# A nanobody against a hemerythrin domain protein

The binder covers a largely helical surface of a hemerythrin domain-containing protein from Streptomycetaceae. Glutamines and acidic side chains offer hydrogen bonds there, alongside nonpolar residues such as phenylalanine, leucine and alanine.

Target sequence: MGHGGNVIEELMADHREVQVIFGKIQEMTAGGQRLRDLVDEVTIELVRHSVAEEQYLYPAVREHLQGGDSLADKETEDHSRVEKILKRLENMDTDDAQMSPLLQQLMDEVAAHVQDEETNLFPMLRRACTPEQLDDLGDKIRRAKAMAPTRPHPSAPSTPAASKLLAPGTGLVDRARDFVTGRGES

Starting nanobody (VHH): QVQLQESGGGLVQPGGSLRLSCAASGFTLSYAYMSWVRQAPGEGREWVSSISGSSDRTYYADSVKGRFTIARDNVKNTLYLLMDSLKSDDTAVYYCARGLLFVSPDGLDYWGQGTQVTVSS

In silico complex, binder last:
Amino acid sequence: MGHGGNVIEELMADHREVQVIFGKIQEMTAGGQRLRDLVDEVTIELVRHSVAEEQYLYPAVREHLQGGDSLADKETEDHSRVEKILKRLENMDTDDAQMSPLLQQLMDEVAAHVQDEETNLFPMLRRACTPEQLDDLGDKIRRAKAMAPTRPHPSAPSTPAASKLLAPGTGLVDRARDFVTGRGES
Amino acid sequence: QVQLQESGGGLVQPGGSLRLSCAASGFTLSYAYMSWVRQAPGEGREWVSSISGSSDRTYYADSVKGRFTIARDNVKNTLYLLMDSLKSDDTAVYYCARGLLFVSPDGLDYWGQGTQVTVSS
């Protein structure tokens, strides 16, 4: 999916990118380095997406929607549950007995969150905001995400700083959050 | 290679019952959000039901709630739709599909070929 459009189009494209990675995980027959790499990739994509929503989308939800505080709180709670699962996965060996049930739980939680956003929250936002407001939010979301590196493939080159910050293992979620917020380099 | 194969459709009288099956291969069914979608002649596709990978969440369109049951058997890697109290309005081709988002065709990444259900007196 391309990037470049209003905030809703941008975030829906992110959801489709996560779906591609989840599909690859679902098609895995064994653990190992490929599964580890896919789980780390989707961790980075989910955290990058979620932090951008927390920084820009949800404040706009609070400002423009009736009941916006409750809506934003619910979406933030979803992010917290997903993040806790991702933190358990980040250091887990792919042959750990808990790997499969955690992956199932992750995919269930993300699917429910995506469903709610695309069928409930985004239509509300489209009705409550002008096209210009949605375009401005899209620009902000793109800039926030562009600060965060991605590692869609473990063999792909990246900058030395990004490689160090996004190395697999303990703290991947926290490092990915810090990268998007701009705190990881200070 | 991902494949989805529906079966169990047929001709049934109003008030009758059918069980549709969707055999999945090439992926782990228990990880995936799975859906049934139907298409009546001359109509757009209509979402019918979805089930989460864990089966903790099930969803039904209002038009089928209380009459249809979605289920899965993870040992057989098979999704089911149990249809009771069938009406002529239920006549359609029924598809199973995989994906995160079931209310948009873009959110469903693999589809079966469909199985015909005809409810006729």
């Amino acid at each position: 999916m391309g990037h470049g459009g209003n905030v809703i189009e941008e975030l829906m494209a992110d959801h489709r990118e996560v779906q591609v990675i989840f599909g690859k995980i679902q098609e895995m027959t064994a653990g190992g380095q490929r599964l580890r790499d896919l789980v780390d990739e989707v961790t980075i994509e989910l955290v990058r997406h979620s932090v951008a929503e927390e920084q820009y989308l949800y404040p706009a939800v609070r400002e423009h929607l009736q009941g916006g505080d409750s809506l934003a709180d619910k979406e933030t709670e979803d992010h917290s549950r997903v993040e806790k699962i991702l933190k358990r996965l980040e250091n887990m060996d792919t042959d750990d007995a808990q790997m499969s049930p955690l992956l199932q739980q992750l995919m269930d939680e993300v699917a429910a969150h995506v469903q709610d956003e695309e069928t409930n929250l985004f239509p509300m936002l489209r009705r409550a905001c002008t096209p210009e407001q949605l375009d401005d939010l899209g620009d902000k979301i793109r800039r926030a995400k562009a600060m965060a590196p991605t590692r869609p493939h473990p063999s792909a080159p990246s900058t030395p700083a990004a490689s160090k910050l996004l190395a697999p293992g303990t703290g991947l979620v926290d490092r990915a959050r810090d990268f998007v917020t701009g705190r990881g380099e200070s | 290679q991902v494949q989805l194969q529906e079966s169990g459709g047929g001709l049934v009288q109003p008030g009758g019952s059918l069980r549709l099956s969707c055999a999945a291969s090439g992926f782990t069914l228990s990880y995936a959000y799975m859906s049934w979608v139907r298409q009546a002649p001359g109509e757009g596709r209509e979402w019918v039901s979805s089930i989460s990978g864990s089966s903790d969440r099930t969803y039904y369109a209002d038009s089928v709630k209380g009459r249809f049951t979605i289920a899965r058997d993870n040992v057989k890697n098979t999704l089911y739709l149990l249809m009771d109290s069938l009406k002529s309005d239920d006549t359609a081709v029924y598809y199973c599909a995989r994906g995160l988002l079931f209310v948009s065709p873009d959110g469903l990444d693999y589809w079966g070929q469909g199985t015909q259900v005809t409810v006729s007196s």

Numbering runs sequentially along each chain, not by an antibody scheme. All structures and effects on binding described here come from computation, not from experiment. Each candidate carries swaps in the binder and is compared with the baseline, the best design so far.

## Candidate 1: R to S at position 98, Y to N at position 110

In the model, these swaps appear to leave the binder far worse at binding the target. In the baseline, R98 of CDR3 forms a salt bridge with target E27 and a hydrogen bond with target Q26, while binder Y110 only grazes E27. The candidate cannot be placed reliably on the target. Losing the charge pair is a plausible cause, but the two swaps are not separated here.

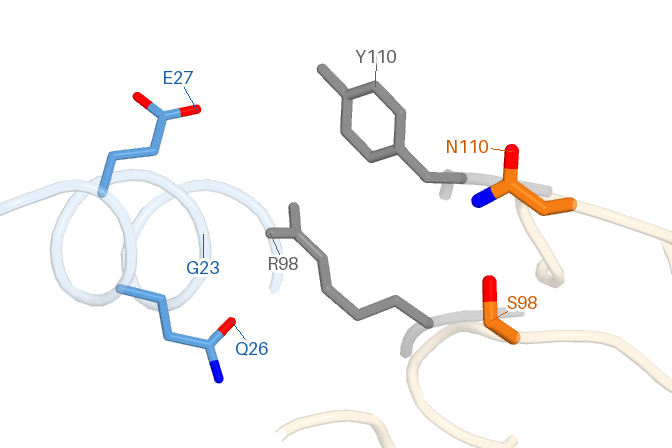
R to S at position 98 and Y to N at position 110, with old side chains gray, new ones orange, and target G23, Q26 and E27 blue. Only one of the repeated predictions is pictured each time, with dashes for its possible hydrogen bonds; the text counts only contacts that most of the models share.

## Candidate 2: F to L at position 102

The binder is changed by F to L at position 102, and what follows for predicted binding is severe impairment. F102, in CDR3, rests against target Q115, whereas the leucine version finds no dependable pose. Leucine is also hydrophobic, so the size or flat face of the ring may be what matters.

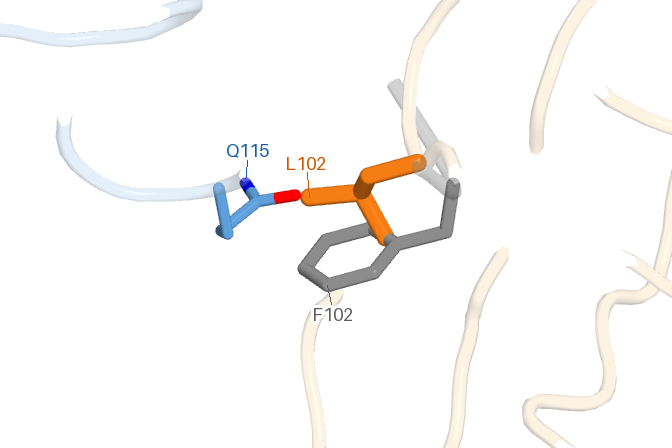
F to L at position 102, with target Q115.

## Candidate 3: L to F at position 100, V to T at position 103

This double CDR3 variant shows better predicted binding. Like the leucine, F100 makes a backbone hydrogen bond to target Q19 and lies against Q19, F22 and A111, but it also reaches V114. Binder T103 keeps the valine's contact with target T119 and replaces packing against Q115 with a hydrogen bond. Nearby, binder L101 shifts from target E118 to R16 and Q19.

The larger ring may fill the nonpolar patch more fully, and a hydroxyl suits a glutamine neighbor, though neither swap can be credited alone. Both enter the baseline.

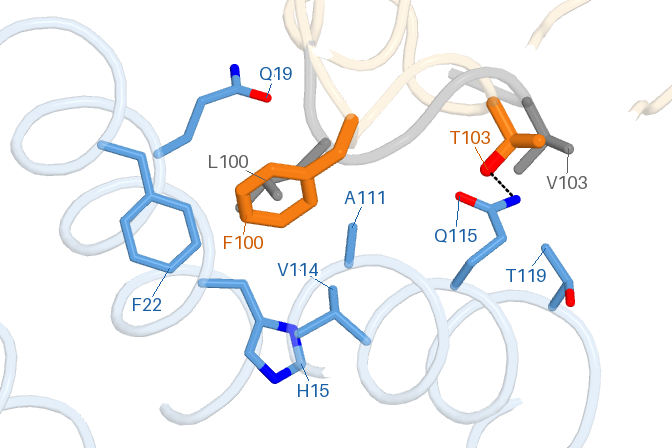
L to F at position 100 and V to T at position 103, with target residues including Q19, F22, V114, Q115 and T119.

## Candidate 4: Y to L at position 31

The expectation is that Y to L at position 31 strengthens binding. This CDR1 tyrosine touches target Q26, S100, L103, Q104 and M107, and hydrogen bonds to S100. Leucine gives up S100 and M107 but keeps the rest, including a backbone hydrogen bond to Q26. Meanwhile, binder F100 gains contact with target V18. Perhaps the smaller side chain lets the binder settle more comfortably. L31 joins the baseline.

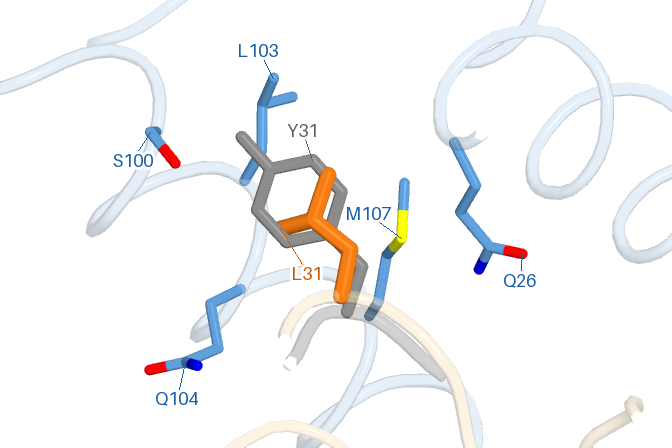
Y to L at position 31, with target Q26, S100, L103, Q104 and M107.

## Candidate 5: A to N at position 32

As modelled, A to N at position 32 leaves the binder much worse at binding. The CDR1 alanine hardly reaches target Q26, while asparagine packs against it and adds a hydrogen bond. Binder L101 also gains target V114, and binder D106 forms a salt bridge with target R16.

However, binder F27 loses target Q26 and E27, and binder T28 loses its backbone-to-backbone hydrogen bond with Q26. The new contacts seem to displace more valuable ones, and the baseline stands.

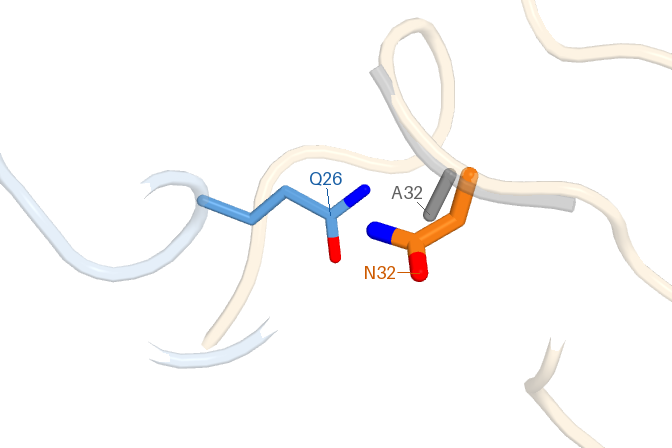
A to N at position 32, with target Q26.

## Candidate 6: G to Y at position 53, F to T at position 100

These two swaps are made together, and the computed result is a large loss of binding, with no trustworthy pose. In the baseline, the backbone of G53 in CDR2 hydrogen bonds to target Q104 and D108, an approach that tyrosine could obstruct. Threonine probably covers less of the nonpolar patch than binder F100. Either could be responsible, and neither is kept.

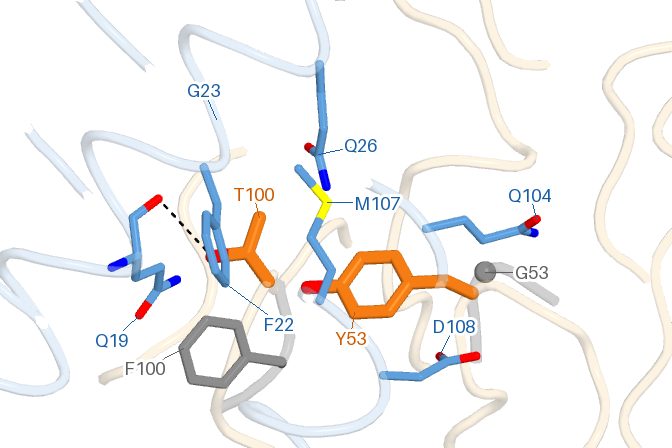
G to Y at position 53 and F to T at position 100, with target residues including Q19, F22, Q104 and D108.

## Candidate 7: A to L at position 32, F to S at position 102

This variant shows far poorer predicted binding and is set aside. Leucine adds bulk where alanine just brushes target Q26, and serine removes the ring lying on target Q115. The model settles on no clear arrangement, so crowding and lost packing both remain conjectures.

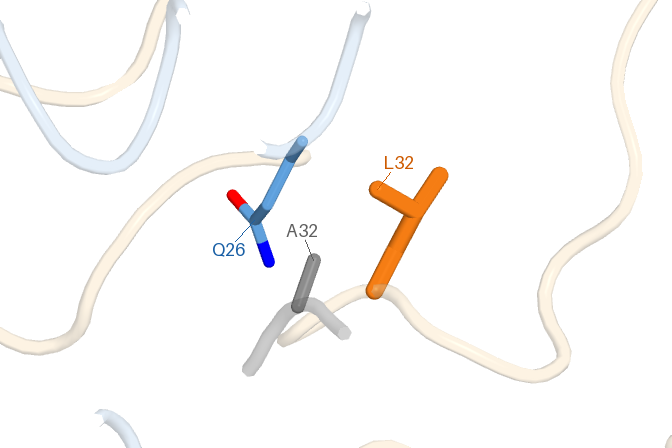
A to L at position 32, with target Q26.

## Candidate 8: G to H at position 99

The prediction is that G to H at position 99 greatly weakens binding. This CDR3 glycine makes only glancing contact with target Q19, and histidine finds no lasting partner. Binder F100 loses its backbone hydrogen bonds to target Q19 and Q115, and binder L101 loses target H15. Glycine probably permits the loop shape that positions these neighbors, and it stays.

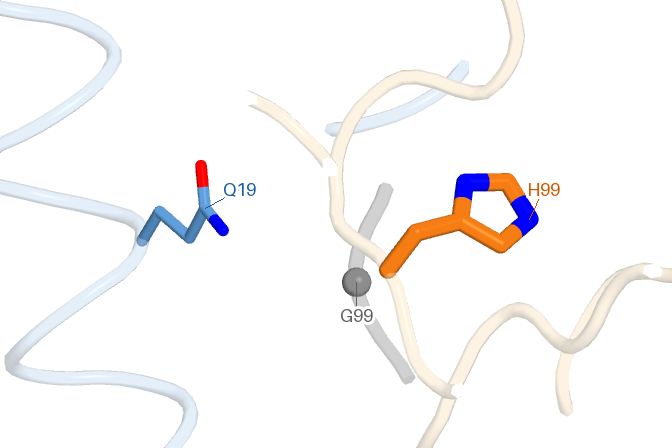
G to H at position 99, with target Q19.

## Candidate 9: Y to R at position 33, F to Q at position 100

In the model, this pair appears to leave binding much weaker. Y33 in CDR1 lies against target D108 and A111, and binder F100 covers the nonpolar patch. Arginine could in principle pair with D108, but no reliable pose emerges to support that. Replacing two rings with flexible polar side chains may cost too much packing. Both rings stay.

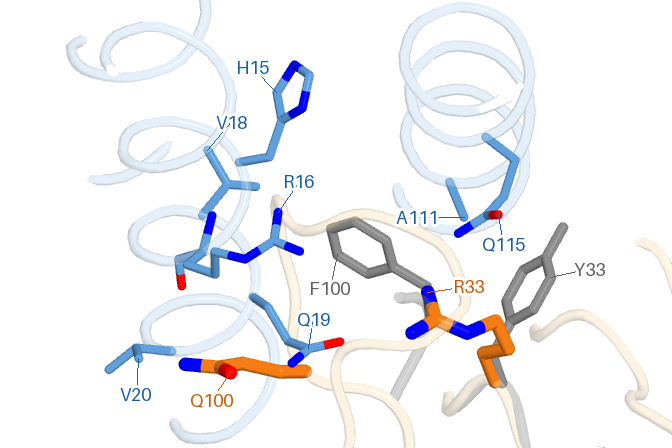
Y to R at position 33 and F to Q at position 100, laid onto the baseline pose, with target residues including V18, Q19, A111 and Q115.

## Candidate 10: G to L at position 99, F to D at position 102

The binder takes both CDR3 swaps, and a steep fall in predicted binding follows. Its placement is too uncertain for contacts to be read. Leucine may distort the loop near target Q19, while aspartate puts a short, charged group where a ring meets target Q115. The baseline is unchanged.

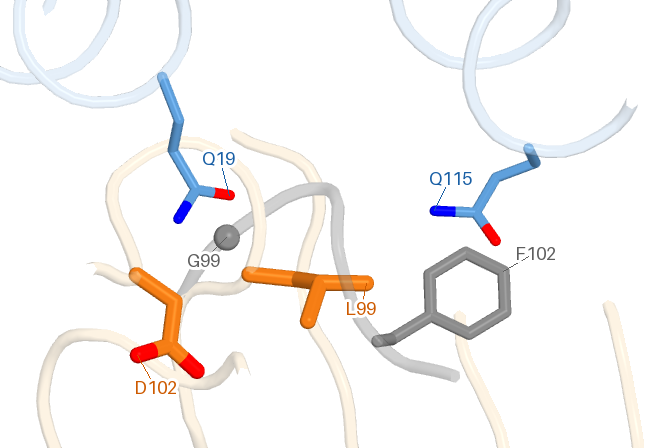
G to L at position 99 and F to D at position 102, laid onto the baseline pose, with target Q19 and Q115.

## Candidate 11: F to R at position 100

The variant with F to R at position 100 shows much poorer computed binding. Phenylalanine contacts target V18, Q19, F22, A111 and V114, while arginine yields no convincing complex. This mostly nonpolar patch probably cannot compensate for burying a charge. The threonine and glutamine candidates fit the same nonpolar preference, although each carries another swap. F100 stays.

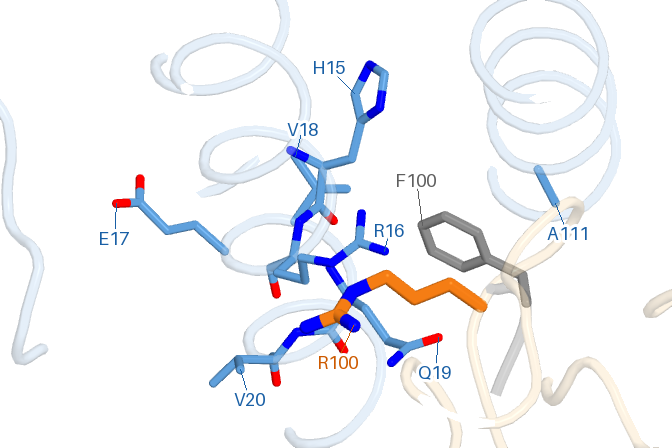
F to R at position 100, laid onto the baseline pose, with target residues including V18, Q19 and A111.

## Candidate 12: F to S at position 27, F to L at position 102

These swaps are expected to weaken binding sharply, and neither is kept. Serine removes the CDR1 ring that rests on target Q26 and E27, leucine replaces the ring on target Q115, and the pose becomes uncertain. Since L102 alone is damaging in candidate 2, this says little about position 27.

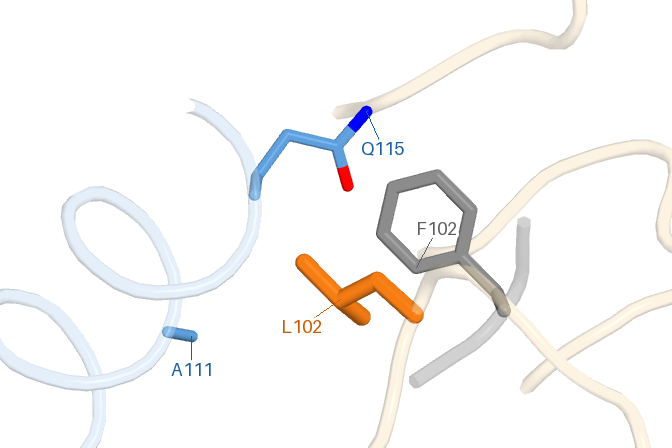
F to L at position 102, with target A111 and Q115.

## Candidate 13: R to S at position 98

Modelled alone, R to S at position 98 leaves the binder far worse at binding. The salt bridge to target E27 disappears, and serine scarcely reaches Q26. Binder F27 also loses target E27, and binder F100 loses its backbone hydrogen bond to target Q115. New hydrogen bonds from binder D109 to target Q19 and from binder Y110 to target E27 apparently fail to compensate. R98 is retained.

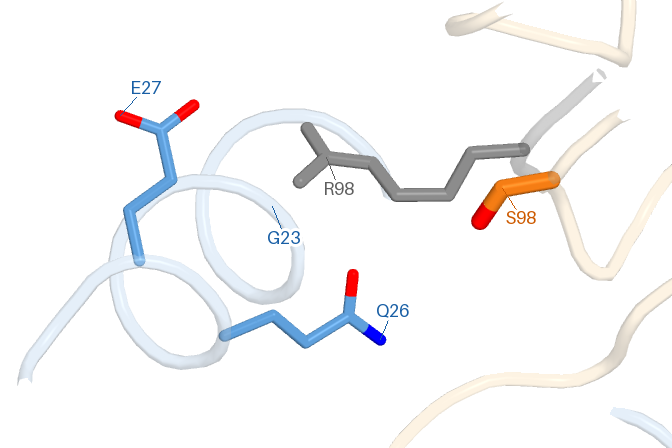
R to S at position 98, with target G23, Q26 and E27.

## Candidate 14: R to F at position 98

The change is R to F at position 98, and the predicted consequence is heavily impaired binding. Phenylalanine packs against target Q26 but cannot form the salt bridge. Binder V2 and F27 lose target E27, and F27 also loses Q26. Binder L101 gains target V114, but binder D56 comes close to the like-charged target D108. Bulk seems no substitute for arginine's charge, and the baseline holds.

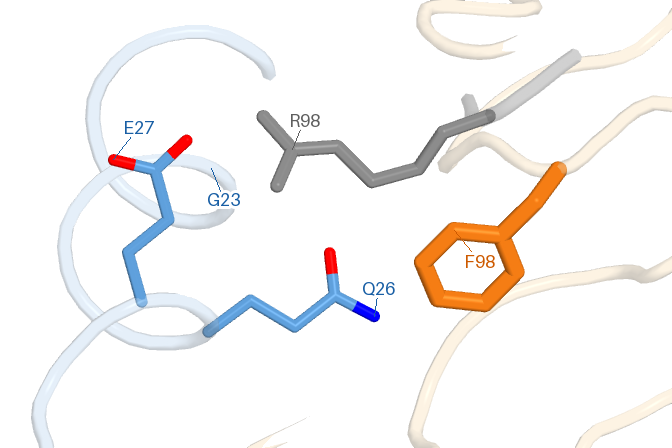
R to F at position 98, with target G23, Q26 and E27.

## Candidate 15: T to N at position 28

The prediction is that T to N at position 28 leaves binding about the same. Both residues make the same backbone-to-backbone hydrogen bond from CDR1 to target Q26, which may explain why this side chain change matters little. T28 stays.

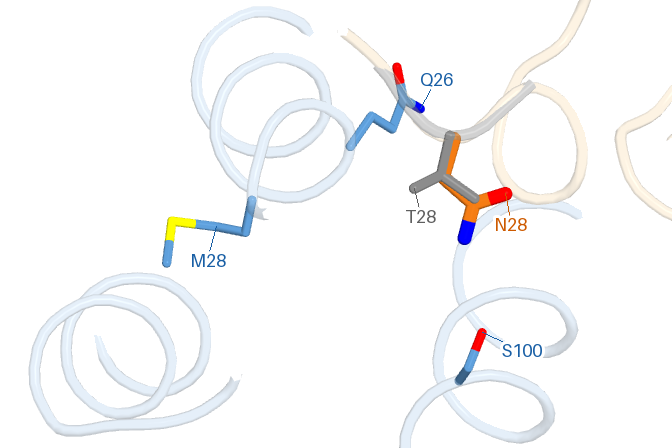
T to N at position 28, with target Q26, M28 and S100.

## The final design

The best design is candidate 4, which carries Y to L at position 31, L to F at position 100 and V to T at position 103. It is predicted to bind far better than the starting nanobody, through a confidently modelled interface.

Final sequence: QVQLQESGGGLVQPGGSLRLSCAASGFTLSLAYMSWVRQAPGEGREWVSSISGSSDRTYYADSVKGRFTIARDNVKNTLYLLMDSLKSDDTAVYYCARGFLFTSPDGLDYWGQGTQVTVSS

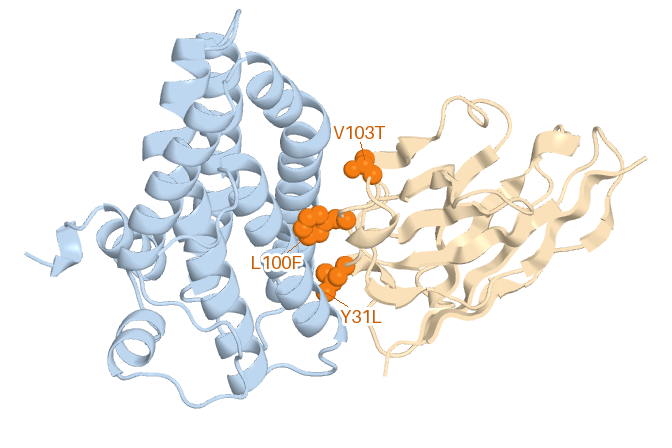
The whole final complex, with the target pale blue, the binder pale orange, and side chains that differ from the start as orange spheres.

## What this target wants from a binder

In CDR3, the predictions favor a large nonpolar ring at position 100 against target V18, F22, A111 and V114, phenylalanine at 102 against target Q115, and arginine at 98 opposite target E27. Threonine at 103 is compatible with target T119, but its separate value is unknown, and its hydrogen bond to target Q115 is absent from the final model.

In CDR1, they favor leucine over tyrosine at 31, with binder F27 and the backbone of T28 held against target Q26. In CDR2, G53 and S54 supply hydrogen bonds to target D108, though neither is swapped alone.

The predictions argue against polar side chains at binder position 100, loss of the ring at 102 or the charge at 98, and added bulk at A32 or G99. These two small residues make little contact themselves, yet appear to let their neighbors reach the target.